Side chain changes in a nanobody against a bacterial DUF3127 domain-containing protein

The starting design is a nanobody modelled against a bacterial DUF3127 domain-containing protein, lying across several strands and the loops between them. All structures and binding effects here come from computation, not from the bench.

Target: MTIQISGKLHAIFEAQQITERFRKREFVLELSDNPDYPQYVMFQLANDRCDHIDGFGIGDIVHLEFNLRGREWNSPQGDTKYFNSLDVWKIEKTGSGNNALSGTDEPPPHNDEFLKDVPF

Starting nanobody: QVQLVESGGGLVQPGGRLRLSCAASGFLSDDAIMQWYRQSPGTERELVAAIIIADGTADYGDSVKGRFTISRDNAKTTVYLEMNSLKPEDTATYYCSAFVDLREYWGRGTQVTVSS

A model of the two together, with the target as the first chain:
Amino acid sequence: MTIQISGKLHAIFEAQQITERFRKREFVLELSDNPDYPQYVMFQLANDRCDHIDGFGIGDIVHLEFNLRGREWNSPQGDTKYFNSLDVWKIEKTGSGNNALSGTDEPPPHNDEFLKDVPF
Amino acid sequence: QVQLVESGGGLVQPGGRLRLSCAASGFLSDDAIMQWYRQSPGTERELVAAIIIADGTADYGDSVKGRFTISRDNAKTTVYLEMNSLKPEDTATYYCSAFVDLREYWGRGTQVTVSS
Repeated sequence: MTIQISGKLHAIFEAQQITERFRKREFVLELSDNPDYPQYVMFQLANDRCDHIDGFGIGDIVHLEFNLRGREWNSPQGDTKYFNSLDVWKIEKTGSGNNALSGTDEPPPHNDEFLKDVPF
Repeated sequence: QVQLVESGGGLVQPGGRLRLSCAASGFLSDDAIMQWYRQSPGTERELVAAIIIADGTADYGDSVKGRFTISRDNAKTTVYLEMNSLKPEDTATYYCSAFVDLREYWGRGTQVTVSS
């Protein structure tokens, strides 16, 4: 599922290597549809896309294309929790930042291949 | 990269105790949920304990509640399962698992045998 949004870069965190096959980089976008009540929303870049934010700075106005992903988790008592992630595949500066931006021209496939790291 | 390695399994008499360890060869995100599963031959895997790495909140399945304790070290590199008052039905291969970033990672397992 591909969604688009624009906002102001509020925070950019360092990339983290989570497993041999998965690296992530989180960042926070300030959304100010209502300037009196800004929203601070965390997004993430996966793998090679972590480098796509290298030329960006706090305060830049950016446009994102991202997938909304989610999975349920069931506790030992049977209670269910839901986890979401906002997986960015394209980030660009609004107005003139095209040279540092590089997502693919197509959305990533909707899949859960990331769940195949099972040692059995 | 994170690899999960279980240790501490073995043979023990009913009523005995064992401590399982799950060592991560990397670091664990604060968002991780670490879990212990067990499986006997011919049965489905059972999730018996879980701990939220960020704050240490733990939860247990009814079959082990009051007897097992899950915990983590301060460095967030090792998770433990303290098993007390062990019973023959606790006999299983015990697997450590990490649920993080919508992904689930697994160790190779350690055998626990409770023999009367």

Numbering runs sequentially along each chain, without an antibody scheme. The binder's I33, Q35, A50 and F99 gather around target W73, while CDR3 reaches target F22, F83 and the basic K24, R69 and R71. The binder's N-terminus lies along target I18 to E20. Each mutant is compared with the template, meaning the best design so far.

Grafting D101->E onto the template loosens its predicted grip. In CDR3, D101 lies against target F22 and forms a salt bridge with target K24. Glutamate keeps the charge and adds reach, but the mutant has no reliable modelled pose, so contacts cannot explain the loss.

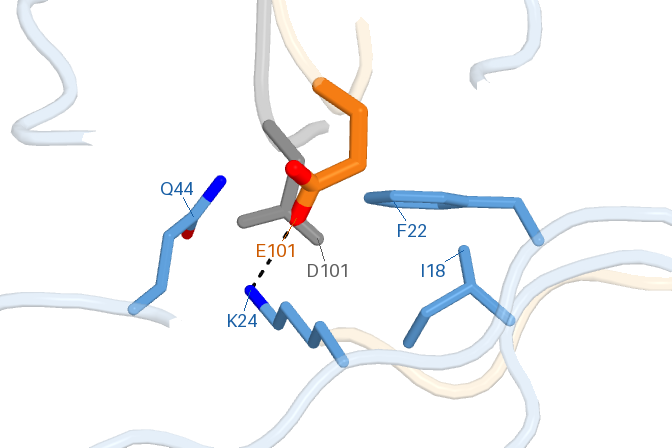
D101->E near target F22, K24 and Q44, with the old side chain gray, the new one orange and target residues blue. Only one of the repeated predictions is pictured each time, with dashes for its possible hydrogen bonds; the discussion ignores those that don't recur across predictions.

The predicted outcome of I52->M + D101->E is a more stable complex. In CDR2, I52 has no steady contact, whereas the longer methionine reaches target W73 and K81. E101 keeps the contacts with target F22 and K24 and no longer sits near the like-charged target E26. Since D101->E alone does worse, the gain presumably comes from methionine or the pairing. Both enter the template.

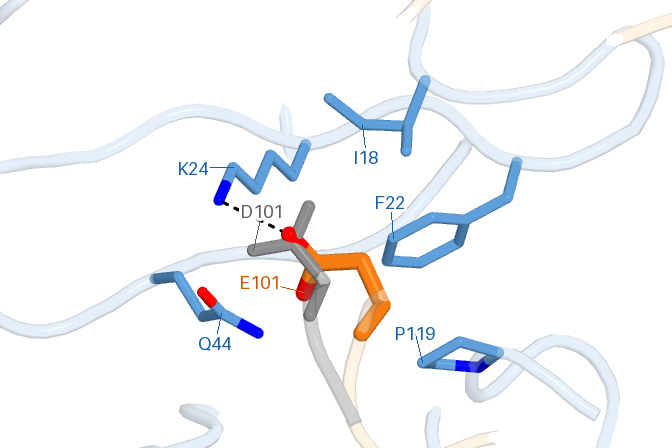
D101->E with target I18, F22, K24 and Q44.

One would expect the F27->L mutant to bind far more weakly than the template. F27, in CDR1, only grazes target I18, and the leucine version finds no dependable pose. So faint a contact does not account for the drop.

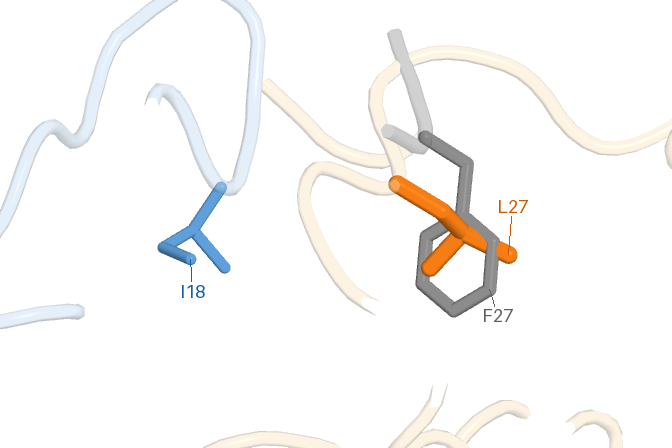
F27->L near target I18, overlaid on the template's pose.

For predicted binding, D59->L + F99->V is very harmful. D59, in CDR2, hydrogen bonds to target S75 and the backbone of target Q77, while F99, in CDR3, rests against target R71, W73 and F83. Leucine's side chain cannot make those bonds, and valine offers much less surface. The pose becomes uncertain, and the blame cannot be divided.

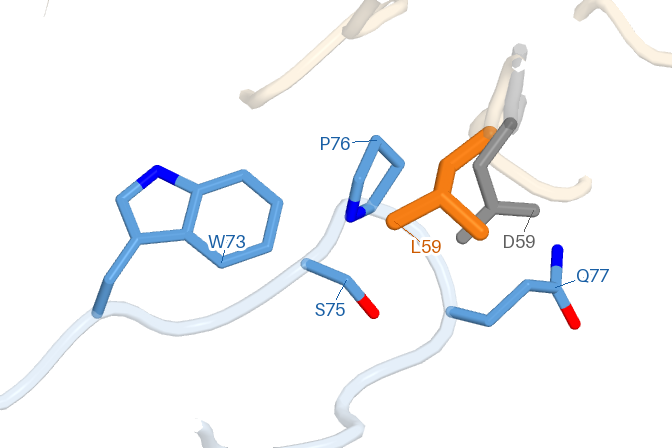
D59->L near target W73, S75, P76 and Q77, overlaid on the template's pose.

Adding Y105->R weakens the modelled grip. This CDR3 tyrosine has no consistent target contact in the template, and the mutant cannot be placed reliably. Extra positive charge may be unwelcome near a basic surface, but no contact shows that.

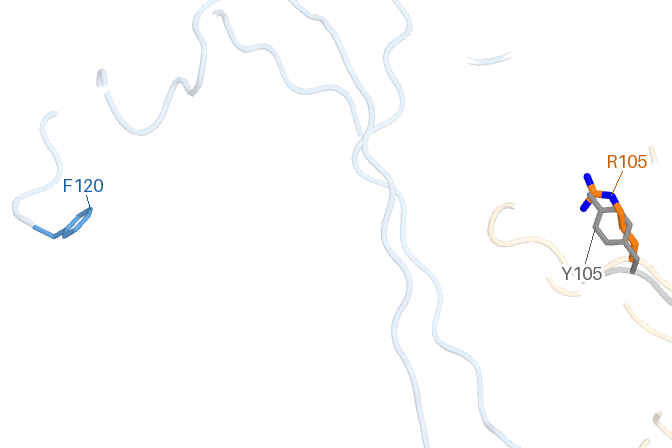
Y105->R with target F120.

The computed result of Q35->V is a much less stable complex. Q35, in CDR1, both touches target W73 and hydrogen bonds to it. Valine is shorter and nonpolar, so losing that bond is a plausible cause, though no trustworthy pose confirms it.

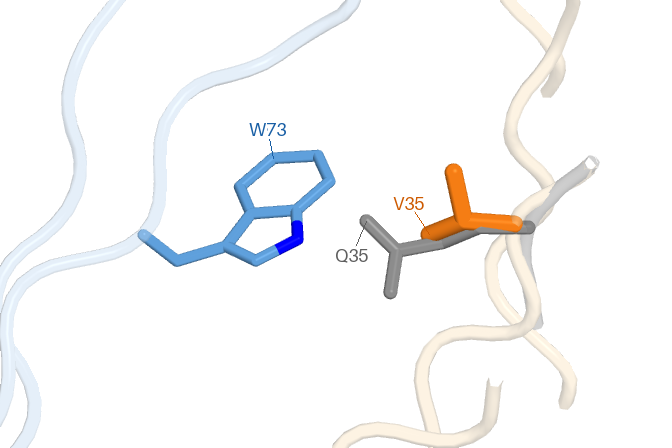
Q35->V near target W73, overlaid on the template's pose.

The R103->E + E104->D mutant is expected to bind more tightly. In CDR3, R103 leans on target F120, whereas E103 forms a salt bridge with target R69. D104 preserves the bridge that E104 makes with target R71. Each arginine now has an acidic partner, which likely explains the gain, and both mutations are carried forward.

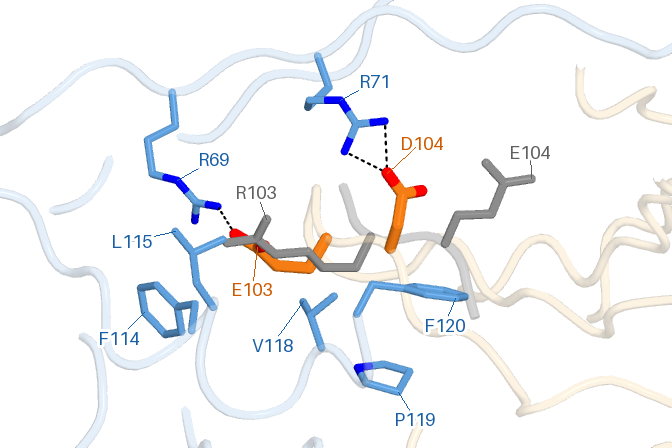
R103->E + E104->D with target R69, R71 and F120.

L102->M is inconsequential for predicted binding. L102, in CDR3, nestles against target R69, G70, R71 and F83, with a backbone hydrogen bond to R71. Methionine keeps all this and extends to target N84 and S85, but the extra reach brings no clear benefit. Leucine stays.

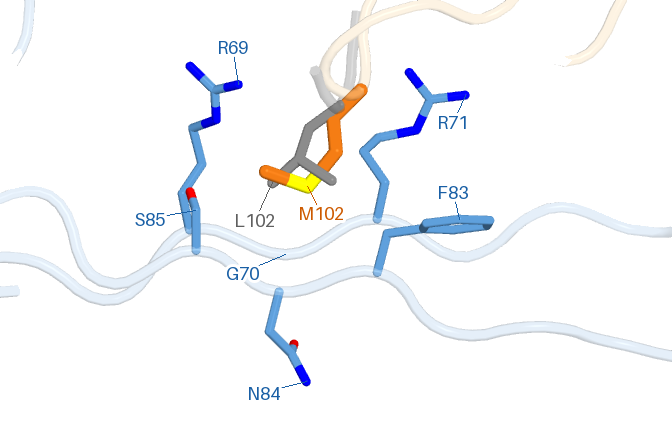
L102->M among target R69, G70, R71, F83, N84 and S85.

Putting L102->V on the template loosens the predicted hold. Valine touches target F22 and R69 but gives up target G70, R71 and F83, including the backbone bond. Binder E103 also loses its salt bridge. Given that methionine is tolerated, valine is probably too short, or branched too near the backbone.

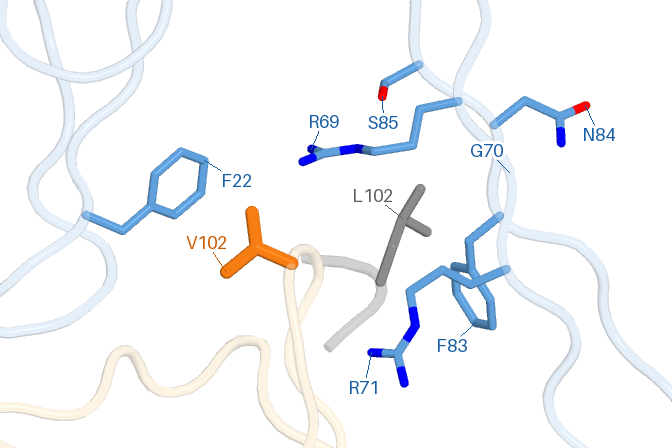
L102->V with target F22, R69, R71 and F83.

L28->N + F99->S greatly destabilizes the modelled complex. In CDR1, N28 retains the backbone hydrogen bond to target I18 but loses leucine's contact with target Q17. S99 hardly reaches target R71 and W73 and leaves target F83 altogether. Losing the aromatic ring looks costly, though neither mutation is tested alone.

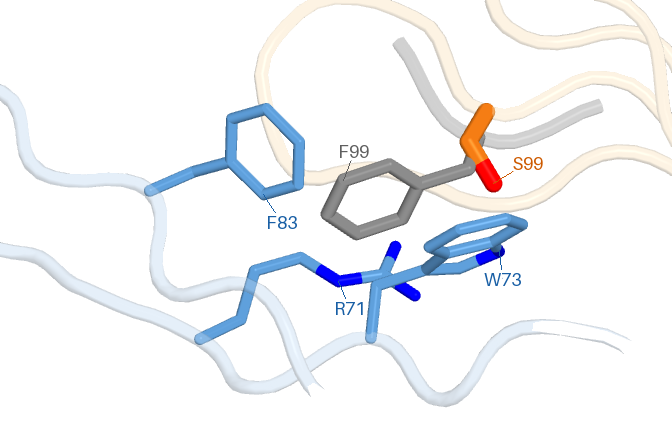
F99->S facing target R71, W73 and F83.

One would expect M52->W + F99->V to bind more weakly. In the current template, M52 only brushes target K81, and tryptophan makes fuller contact with both target W73 and K81. V99, however, scarcely meets target R71 and W73, and binder L102 loses its backbone bond to R71. The added bulk apparently cannot make up for the missing phenylalanine.

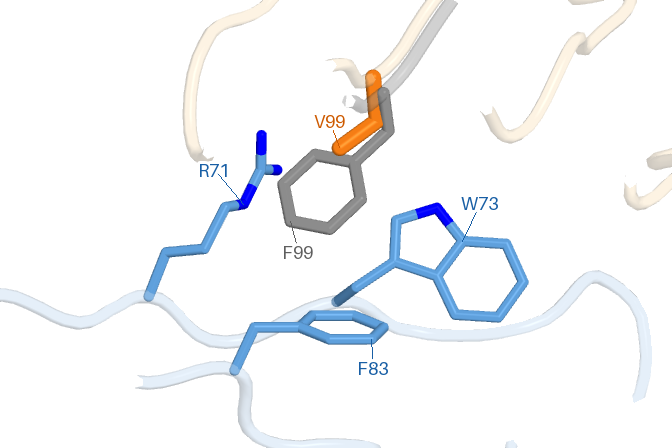
F99->V facing target R71, W73 and F83.

F27->L, tried on the current template, is beneficial for predicted binding. Like phenylalanine, leucine only skims target I18 and T19, but its neighbours engage more. Binder G26 and S29 gain backbone hydrogen bonds to target E20 and I18 respectively, and binder L28 meets target E20. CDR1 may be settling closer to the strand. The same mutation does far worse before R103->E + E104->D, so its effect seems to depend on the background. It joins the template.

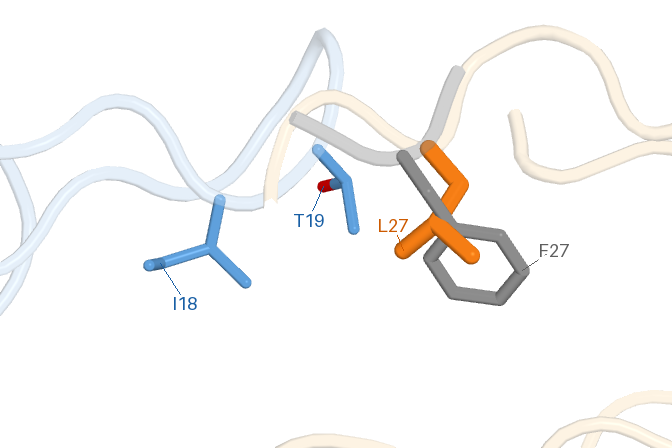
F27->L beside target I18 and T19.

Grafting on L28->H leaves the predicted grip about the same. Histidine keeps the backbone bond to target I18 and trades contacts with target Q17, T19 and E20 for one with I18. The backbone bonds from binder G26 and S29 disappear, while binder I33 gains contact with target F83. These shifts may offset each other, and leucine is retained.

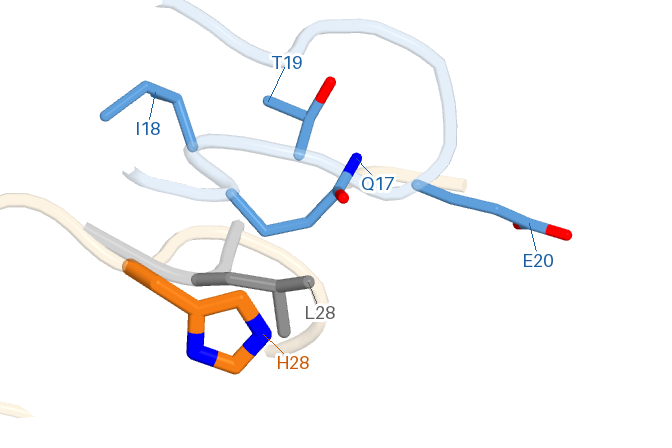
L28->H along target Q17, I18, T19 and E20.

The predicted outcome of E103->R is a less stable complex. The salt bridge with target R69 gives way to two positive charges side by side, and binder E101 loses its backbone bond to that arginine. This reversal isolates position 103 and supports the value of its acid.

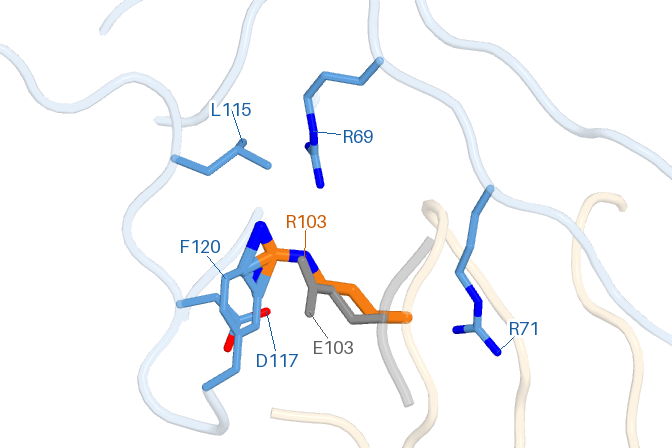
E103->R near target R69 and R71.

The V100->L mutant is expected to bind about as tightly as the template. In CDR3, leucine turns a glancing contact with target I18 into a firmer one, but hydrogen bonds from binder Q1, G26 and E101 are lost. The changes seem to cancel, so valine stays.

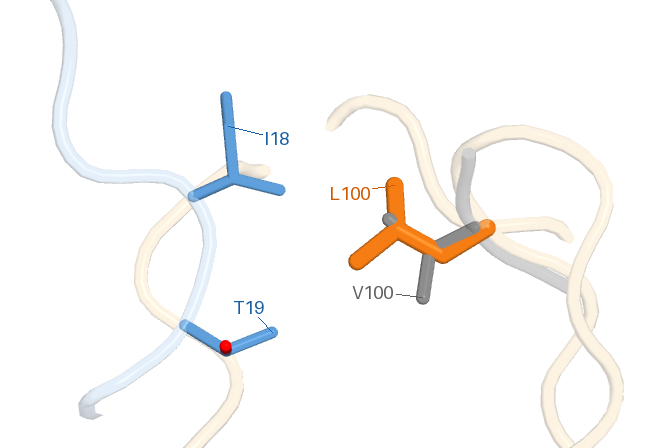
V100->L beside target I18 and T19.

For predicted binding, G26->D + D104->N is harmful. D26 touches target E20 but lacks glycine's backbone bond to it, and it brings one acid near another. Neutral N104 keeps only a faint contact with target R71 in place of the salt bridge. Either could be responsible.

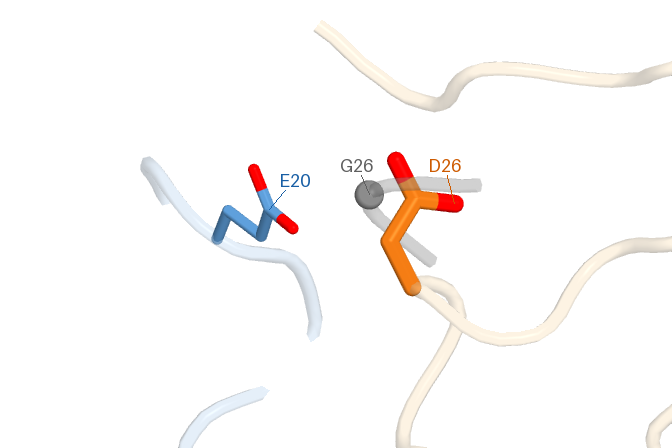
G26->D beside target E20.

The best design overall carries F27->L + I52->M + D101->E + R103->E + E104->D. It is predicted to bind far better than the start, with moderate confidence in the modelled interface.

Final nanobody: QVQLVESGGGLVQPGGRLRLSCAASGLLSDDAIMQWYRQSPGTERELVAAIMIADGTADYGDSVKGRFTISRDNAKTTVYLEMNSLKPEDTATYYCSAFVELEDYWGRGTQVTVSS

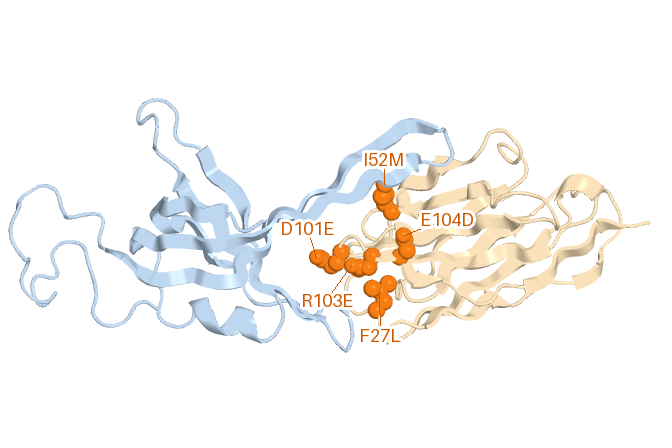
The final complex, with the target pale blue, the binder pale orange and side chains that differ from the start as orange spheres.

For this target, the predictions favor an acidic CDR3, with binder E101, E103 and D104 facing target K24, R69 and R71 respectively. The evidence is clearest at 103. Among these acids, binder position 102 suits leucine or methionine, long enough to reach target F83. Around target W73, the predictions favor the hydrogen bond from binder Q35 and the ring of binder F99, although every replacement at 99 comes with a second mutation. CDR1 contributes backbone bonds to target I18 and E20, and binder L27 helps only once the acidic CDR3 is in place, while M52 is supported only alongside E101.

The things to avoid are arginine at binder positions 103 and 105, valine at 35 and 102, and probably small side chains at 99. Simply adding contact at 100 or 102 brings no predicted gain.